The target was a response regulatory domain-containing protein from Pseudomonadota, a member of a family whose domains typically relay signals in bacterial two-component systems. The chain used here, which may be a single domain of the protein, was as follows.

Target: MVNETTRSDDDRPVILLVEDEALTIMDLGDVLEDGGYETVQCASAERALGILQTRTDIRGLITDVELSGKVNGFDLANAVSEARPTLPIVIVSGRAAPDPERIPAGARFISRPCTGEDILQQIQSLIPC

The binder was a minibinder of 80 residues, and the work began from this sequence.

Starting binder: SPLPPSQRISRPLLFTLILFGELAENNPAAFEYLKEIVKAHLKAVENFLEDYRKDPEKYAEYEISPEVIERIRKALKEVQ

Predicted starting complex, target first:
């Protein structure tokens, strides 16, 4: 297995990934890193909010909607959109999109089934690298 | 609305405010992130609370219970 995690490419955009299924987040992380991004991964929206509080270098957010805990992916995306209105957000769900008012303006929504490549294409269009 | 955009509550800010009240006692780092958002929009939040007090039916679609409002008010003490 090729591991390129030690590159000193300080200009690689950092994407925050929020997904509570460990294999799913690892696979998506691998796809994004092969695509030229760095990733920060966490399993809950609450943890993601904490990361965003301390990390100013996050350049994009990918979140699943169905997360354990009190904060779902729509809640997270709306909070992030209020704090950083220009931050690219991609929302992924196994369900059809709910009330369009729950999705922040400019956020991209992807229904499962989808591939990591489908998600990478959305990120590449929002954050070219 | 006759209020400027910075002084009226948006749907995303309203959902954020509800979450702010929910997380006040359990998630310190997440709460601090939301607190900064609420602090930056405090006029809109205060206008919402007064508007809700006068006419809660205006917000009926959000199903905001009195318990939700109480949590928000309690959490706002941390912004002062």
């Amino acid at each position: 297995m090729v591991n390129e995690t030690t590159r000193s490419d300080d200009d690689r955009p950092v994407i925050l990934l929020v997904e509570d299924e460990a294999l799913t987040i690892m696979d998506l992380g691998d796809v994004l890193e092969d695509g030229g991004y760095e990733t920060v991964q966490c399993a809950s929206a609450e943890r993601a909010l904490g990361i965003l509080q301390t990390r100013t270098d996050i350049r994009g957010l990918i979140t699943d909607v169905e997360l354990s805990g009190k904060v779902n992916g729509f809640d997270l995306a709306n909070a992030v959109s209020e704090a950083r209105p220009t931050l690219p957000i991609v929302i992924v769900s196994g369900r059809a999109a709910p009330d369009p008012e729950r999705i922040p303006a400019g956020a991209r929504f992807i229904s499962r089934p989808c591939t990591g490549e489908d998600i990478l294409q959305q990120i590449q269009s929002l954050i070219p690298c | 609305s006759p209020l400027p955009p910075s002084q009226r509550i948006s749907r995303p800010l309203l959902f954020t405010l509800i979450l702010f009240g929910e997380l006040a006692e359990n998630n310190p780092a997440a709460f601090e992130y939301l607190k900064e958002i609420v602090k930056a929009h405090l006029k809109a939040v205060e206008n919402f609370l007064e508007d809700y007090r006068k006419d809660p039916e205006k917000y009926a679609e959000y199903e905001i219970s009195p318990e939700v409002i109480e949590r928000i008010r309690k959490a706002l003490k941390e912004v002062q």

In its modelled complex, the starting design laid its first two helices against two helices of the target and the loop beside them. From binder helix 1, L19 rested on target V71 and D75, L23 on V71, P12 on N78 and E82, and R11 on E101, while E22 formed a salt bridge with K70. From binder helix 2, Y33 covered L49, L52, Q53 and A83, A30 and L34 touched L49, A29 met G50, and I37 sat against A79, E82 and A83. In the binder's loops, S10 hydrogen-bonded to E82 and N27 lay against E46. The target surface was therefore mixed: a greasy patch around L49, V71, A79 and A83, edged by the charged or polar residues K70, D75, N78, E82 and Q53.

All structures and outcomes here were computed, not measured: each effect came from comparing the interface scores that a structure prediction model gave to the two designs. Each candidate was built on the best design so far and compared with it.

The first candidate combined P12->D and L34->F. Scoring of the pair against the target placed it below the starting design, a plain predicted loss. P12, in helix 1, had rested on target N78 and E82, and L34, in helix 2, on target L49. The model offered no trustworthy pose for the double mutant, so its new contacts are unknown. Aspartate would have brought negative charge towards E82, a likely source of repulsion, but the pair does not show how much each mutation contributed. The starting design was retained.

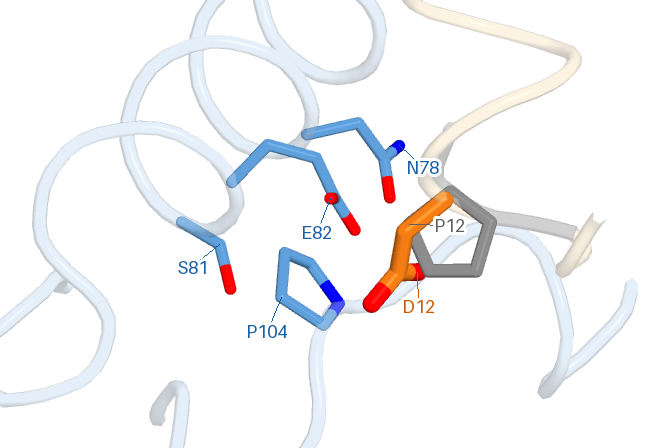
Close-up of P12->D, with the old side chain in gray, the new one in orange and target residues N78, S81, E82 and P104 in blue. The close-ups each come from a single predicted structure, whose polar contacts are dashed; the discussion ignores those that don't recur across predictions.

The second candidate carried A40->R, near the end of helix 2. The call was that predicted binding was about flat. A40 had made no steady contact with the target. R40 formed a salt bridge with target E82, and its side chain also hydrogen-bonded to the backbone of E82. The pose shifted, however: T16 gained contact with E82, F20 with A79 and L23 with L49, while P12 lost E82, E22 lost K70 and N27 lost E46. The new charge pairing probably offset what was given up elsewhere. The mutation was not carried forward.

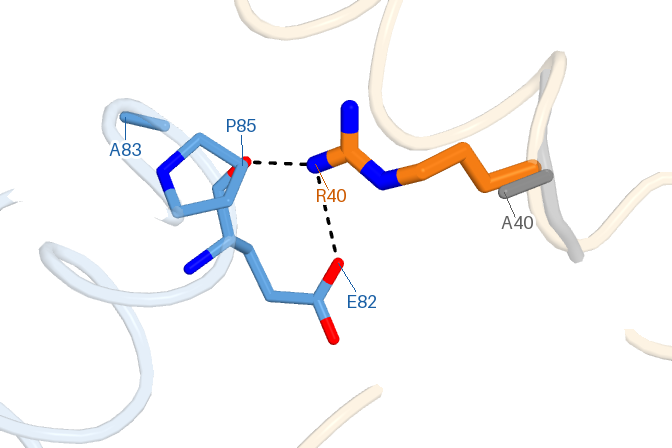
Close-up of A40->R with target residues E82, A83 and P85.

The third candidate changed two helix 1 residues, F15->M and F20->W. Versus the best design so far, it was predicted to bind far better. F15 had only grazed target R102, and F20 had made no steady contact. In the new pose, M15 lay against target D75, and W20 covered L49, Q53 and A83 while its side chain hydrogen-bonded to the backbone of A79. The complex also resettled: R11 formed a salt bridge with D75, T16 reached E82 and L23 reached L49, at the cost of the contacts from P12 to E82, E22 to K70 and N27 to E46. Tryptophan's large aromatic surface, with one polar group, plausibly suited this mostly greasy patch, though the two mutations were not separated. Both were carried forward.

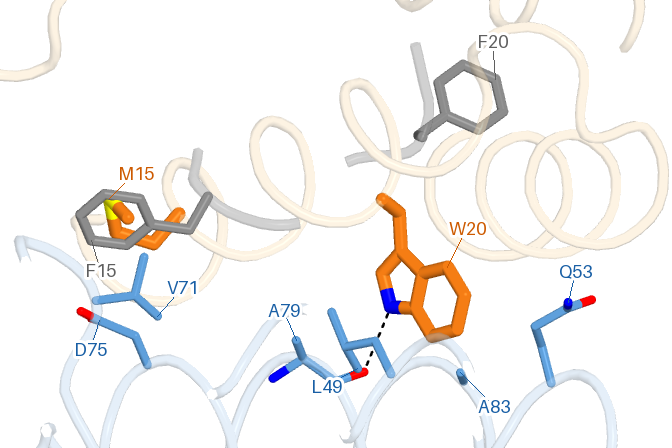
Close-up of F20->W and F15->M with target residues L49, Q53, V71, D75, A79 and A83.

The next candidate paired R11->S in helix 1 with A29->V in helix 2. Once both were introduced, the interaction between binder and target was predicted to weaken greatly. R11 had held a salt bridge with target D75, whereas A29 had only brushed Q53. No dependable pose was returned for the variant. Serine carries no charge and could not have replaced the ionic pairing with D75, which may account for part of the loss; the share due to A29->V is unresolved. Neither mutation was kept.

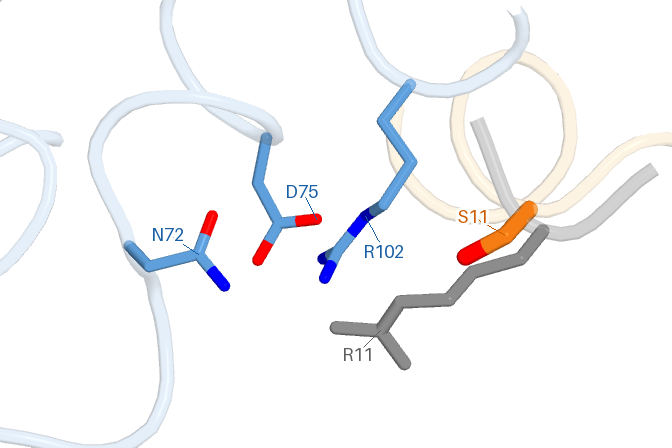
Close-up of R11->S with target residues N72, D75 and R102.

Another candidate joined L23->F in helix 1 to I37->H in helix 2. The predicted outcome for engagement of the target was a large loss. L23 had nestled against target L49 and G50, and I37 against E82. The model could not place the double mutant with confidence. Phenylalanine is bulkier than leucine and may have been hard to fit beside L49 and G50, but the histidine could equally have been responsible. The best design so far stood unchanged.

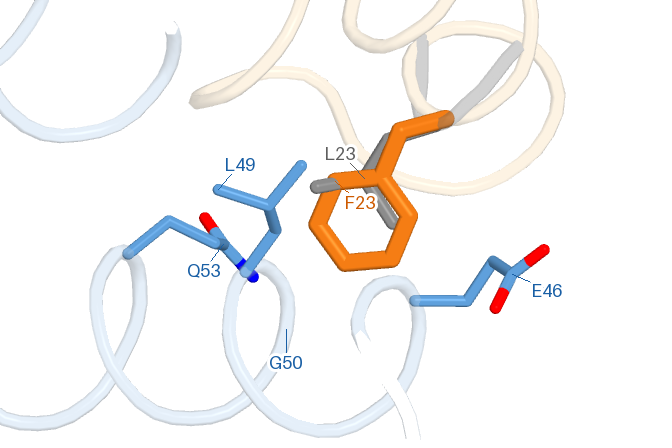
Close-up of L23->F with target residues E46, L49, G50 and Q53.

L19->T, in helix 1, was then tested together with H41->Y, in the loop after helix 2. Against the best design so far, the pair was predicted to leave the binder far poorer. L19 had spanned target L49, V71 and D75, and H41 had both hydrogen-bonded to E82 and lain against it. The variant had no reliable pose. Threonine is smaller and more polar than leucine, so it probably covered the greasy L49 and V71 less well, although the change at H41 may also have contributed. Both mutations were dropped.

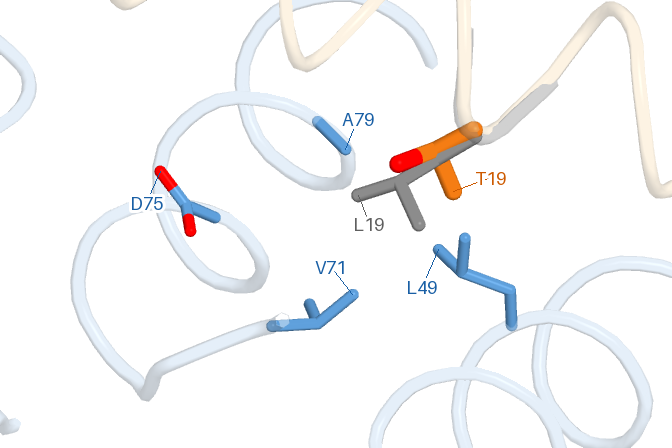
Close-up of L19->T with target residues L49, V71, D75 and A79.

The same helix 1 position was revisited with L19->Y, this time alongside A29->V in helix 2. Scoring against the target placed this candidate far below the best design so far, again as a prediction. L19 had the same contacts to lose, with target L49, V71 and D75, while A29 still only skimmed Q53. Once more no firm pose emerged. Tyrosine is larger than leucine and carries a hydroxyl, so it may have fitted poorly in the space leucine had filled. A29->V was present as well, and its effect cannot be separated. Neither mutation was carried forward.

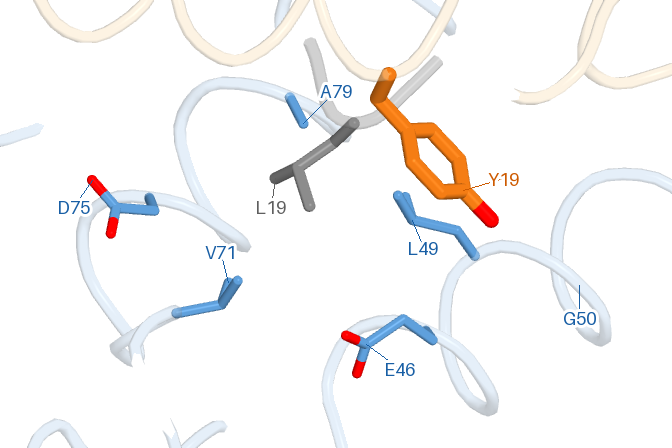
Close-up of L19->Y with target residues E46, L49, G50, V71, D75 and A79.

The following candidate contained R11->Y in helix 1 and Y33->T in helix 2. Here the call was that predicted binding was sharply down. R11 had supplied the salt bridge to target D75, and Y33 had lain over Q53 and A83. The model settled on no convincing arrangement for the variant. Tyrosine could not replace arginine's positive charge, and threonine offered far less surface than tyrosine, so either change could have hurt. The previous design was retained.

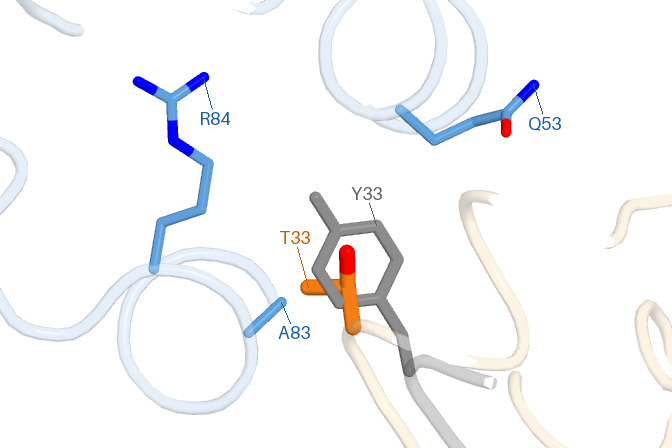
Close-up of Y33->T with target residues Q53, A83 and R84.

A single mutation came next, S10->N, in the loop just before helix 1. Versus the best design so far, the candidate was predicted to bind better. In the starting pose S10 had hydrogen-bonded to target E82, but after the shift that came with M15 and W20 it no longer had a steady target contact, and N10 had none either. The contacts therefore do not explain the gain. S10->N was carried forward.

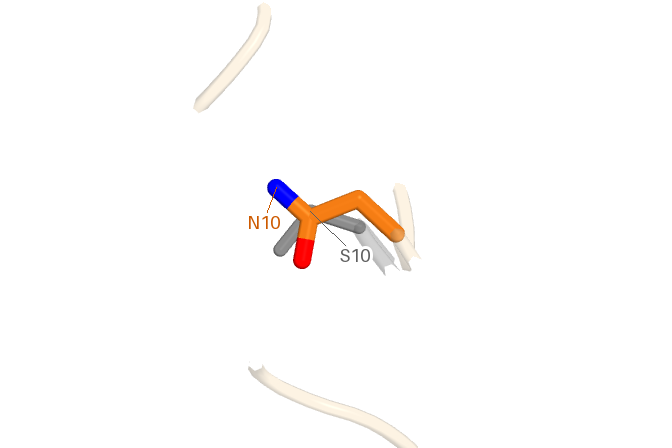
Close-up of S10->N, with no target residue close enough to be drawn.

A40->R was then tried again, now on the design carrying M15, W20 and N10. Once it was introduced, the interaction with the target was predicted to weaken greatly. R40 made the expected contacts, a salt bridge with target E82 and a side-chain hydrogen bond to that residue's backbone, but the pose moved. T16 lost its hydrogen bond to the backbone of A79 and its packing against A79 and E82, while R11 came close to the like-charged R102. L23 touched E46 and A29 touched G50 instead. The loss of T16's contacts and the nearby like charges probably outweighed the new pairing. Residue 40 stayed alanine.

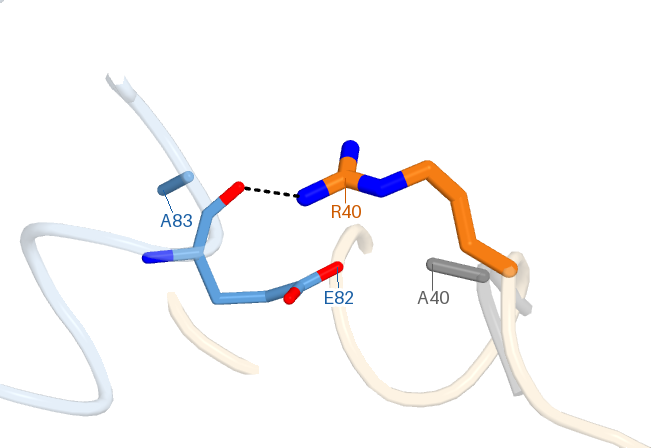
Close-up of A40->R with target residues E82 and A83.

Two helix 2 residues were altered in the next candidate, A29->Q and E36->A. The outcome for engagement of the target was a predicted improvement. A29 had barely reached target Q53, and Q29 did little more; residue 36 had no steady contact before or after. The one recorded gain was at N27, which now lay against Q53. That is a thin explanation, and the two mutations were not tested apart. Both were carried forward.

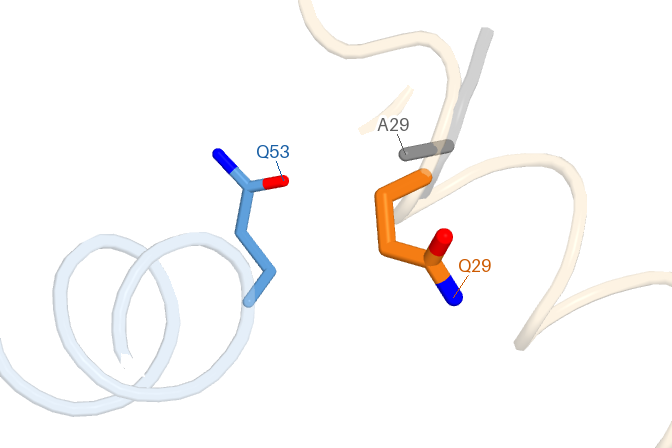
Close-up of A29->Q with target residue Q53.

A40->R returned with a partner, R73->E, in helix 5. Against the best design so far, the pair was predicted to leave a better binder. R40 again formed its salt bridge with target E82 and its side-chain hydrogen bond to the backbone there, while residue 73 touched nothing on the target in either form. This time the only contact lost was that of L23 with G50. The opposite charges of R40 and E82 probably helped once the rest of the interface held still, but whether R73->E or the altered background made that possible is unknown. Both mutations were carried forward.

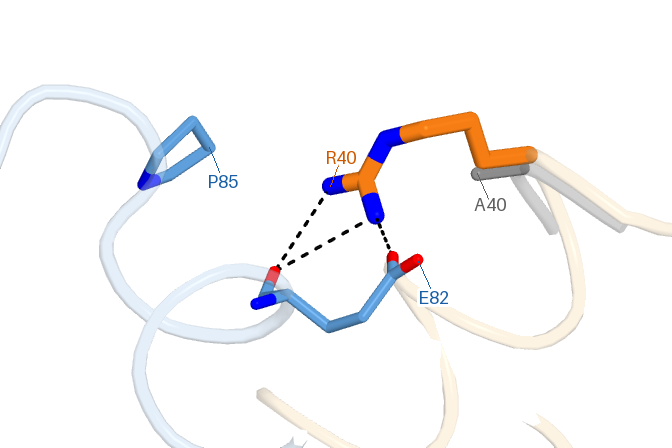
Close-up of A40->R with target residues E82 and P85.

W20->I in helix 1 was combined with E63->L, in a loop further along the binder. Scoring against the target placed the candidate far below the best design so far, by prediction. W20 had covered target L49, L52, Q53, A79 and A83 and hydrogen-bonded through its side chain to the backbone of A79, and E63 had held a salt bridge with K70. No pose could be relied on for the variant. Isoleucine is smaller and cannot hydrogen-bond through its side chain, and leucine cannot pair with a lysine's charge, so both changes removed plausible sources of binding. W20 and E63 were retained.

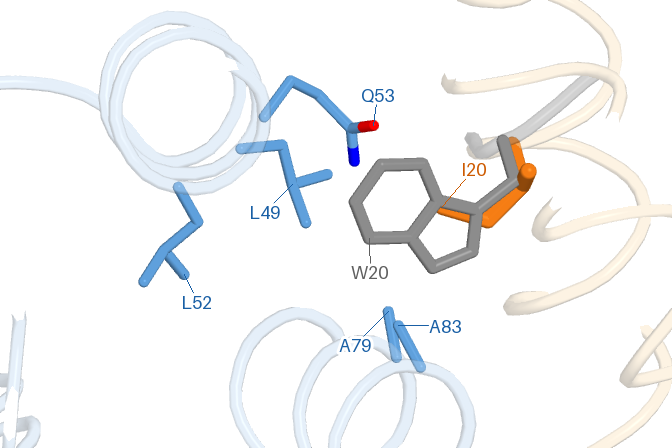
Close-up of W20->I with target residues L49, L52, Q53, A79 and A83.

Q29->L, in helix 2, was tested alone. The call was that predicted binding was down, by a plain margin. Both glutamine and leucine lay against target Q53, but with leucine in place W20 lost its contacts with L52 and Q53, and Y33 lost Q53. Leucine's purely greasy side chain was probably a poorer neighbor for the polar Q53 than glutamine. Q29 stayed.

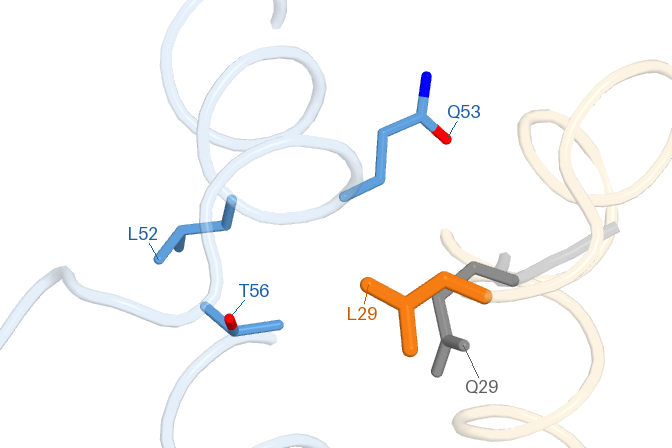
Close-up of Q29->L with target residues L52, Q53 and T56.

P12->D was then examined by itself in helix 1. Versus the best design so far, it was predicted to bind far worse. P12 had rested on target N78, and the variant had no dependable pose from which to read new contacts. Exchanging a compact, nonpolar side chain for a charged one probably cost that packing. The proline was kept.

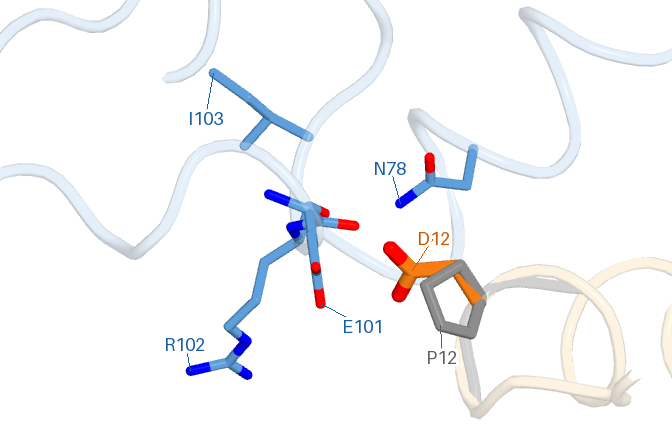
Close-up of P12->D with target residues N78, E101, R102 and I103.

Another single mutation, N27->H, fell in the loop between helices 1 and 2. Once it was introduced, the interaction with the target was predicted to persist almost unaltered. Asparagine and histidine each hydrogen-bonded to target Q53 and lay against it. Both are polar and can hydrogen-bond, which probably explains why they were interchangeable here. N27 was retained.

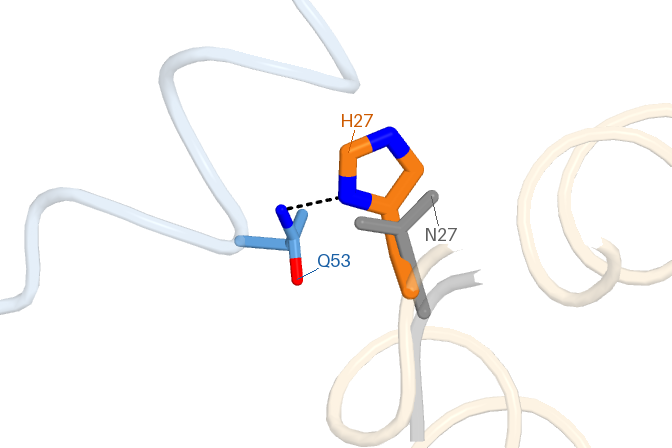
Close-up of N27->H with target residue Q53.

The last candidate paired M15->L with L19->Q, both in helix 1. The predicted outcome for engagement of the target was a large loss. M15 had lain against target D75, and L19 against L49 and V71. The model found no pose it could support. Glutamine's polar end was probably a poor match for the greasy L49 and V71, though M15->L may have added to the damage. Neither mutation was adopted.

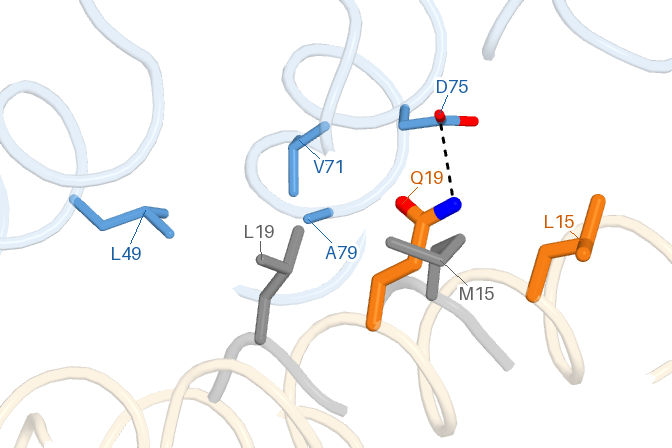
Close-up of L19->Q and M15->L with target residues L49, V71, D75 and A79.

The best design overall was therefore the one reached with A40->R and R73->E. It differed from the start by S10->N, F15->M, F20->W, A29->Q, E36->A, A40->R and R73->E, and it was predicted to bind far better than the starting design, in a pose the model held with confidence.

Final binder: SPLPPSQRINRPLLMTLILWGELAENNPQAFEYLKAIVKRHLKAVENFLEDYRKDPEKYAEYEISPEVIERIEKALKEVQ

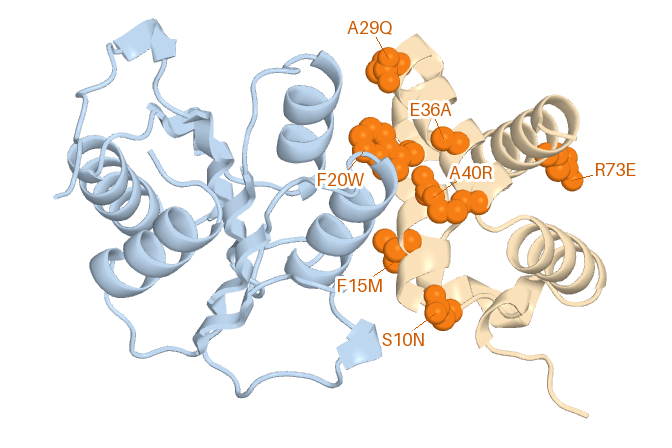
The whole final complex, with the target in pale blue, the binder in pale orange and the side chains that differ from the start as orange spheres.

Taken together, the predictions favored a binder that matched this target's mixed surface. At its center, W20 spread over L49, L52, Q53, A79 and A83, and a large aromatic side chain able to hydrogen-bond looked best there. Position 19 favored leucine against L49 and V71: threonine, tyrosine and glutamine all came with large losses, though each had a companion mutation. L23, Y33 and I37 seemed worth keeping for their packing, on similarly shared evidence.

Around that center, charge and polarity mattered. A positive residue at 11 suited D75, and both uncharged replacements appeared in failed pairs. Arginine at 40 suited E82, but only where the rest of the pose held. E63 matched K70, and H41 matched E82. Beside Q53, glutamine was favored over leucine at 29, while either asparagine or histidine served at 27. Proline at 12 should stay, since aspartate failed there alone as well as in a pair.

The changes to avoid, on these predictions, were polar or oversized side chains at 19, loss of charge at 11, and any new contact that drags T16 away from A79 and E82. The benefit of S10->N, and the separate roles of E36->A and R73->E, remained unexplained by contacts.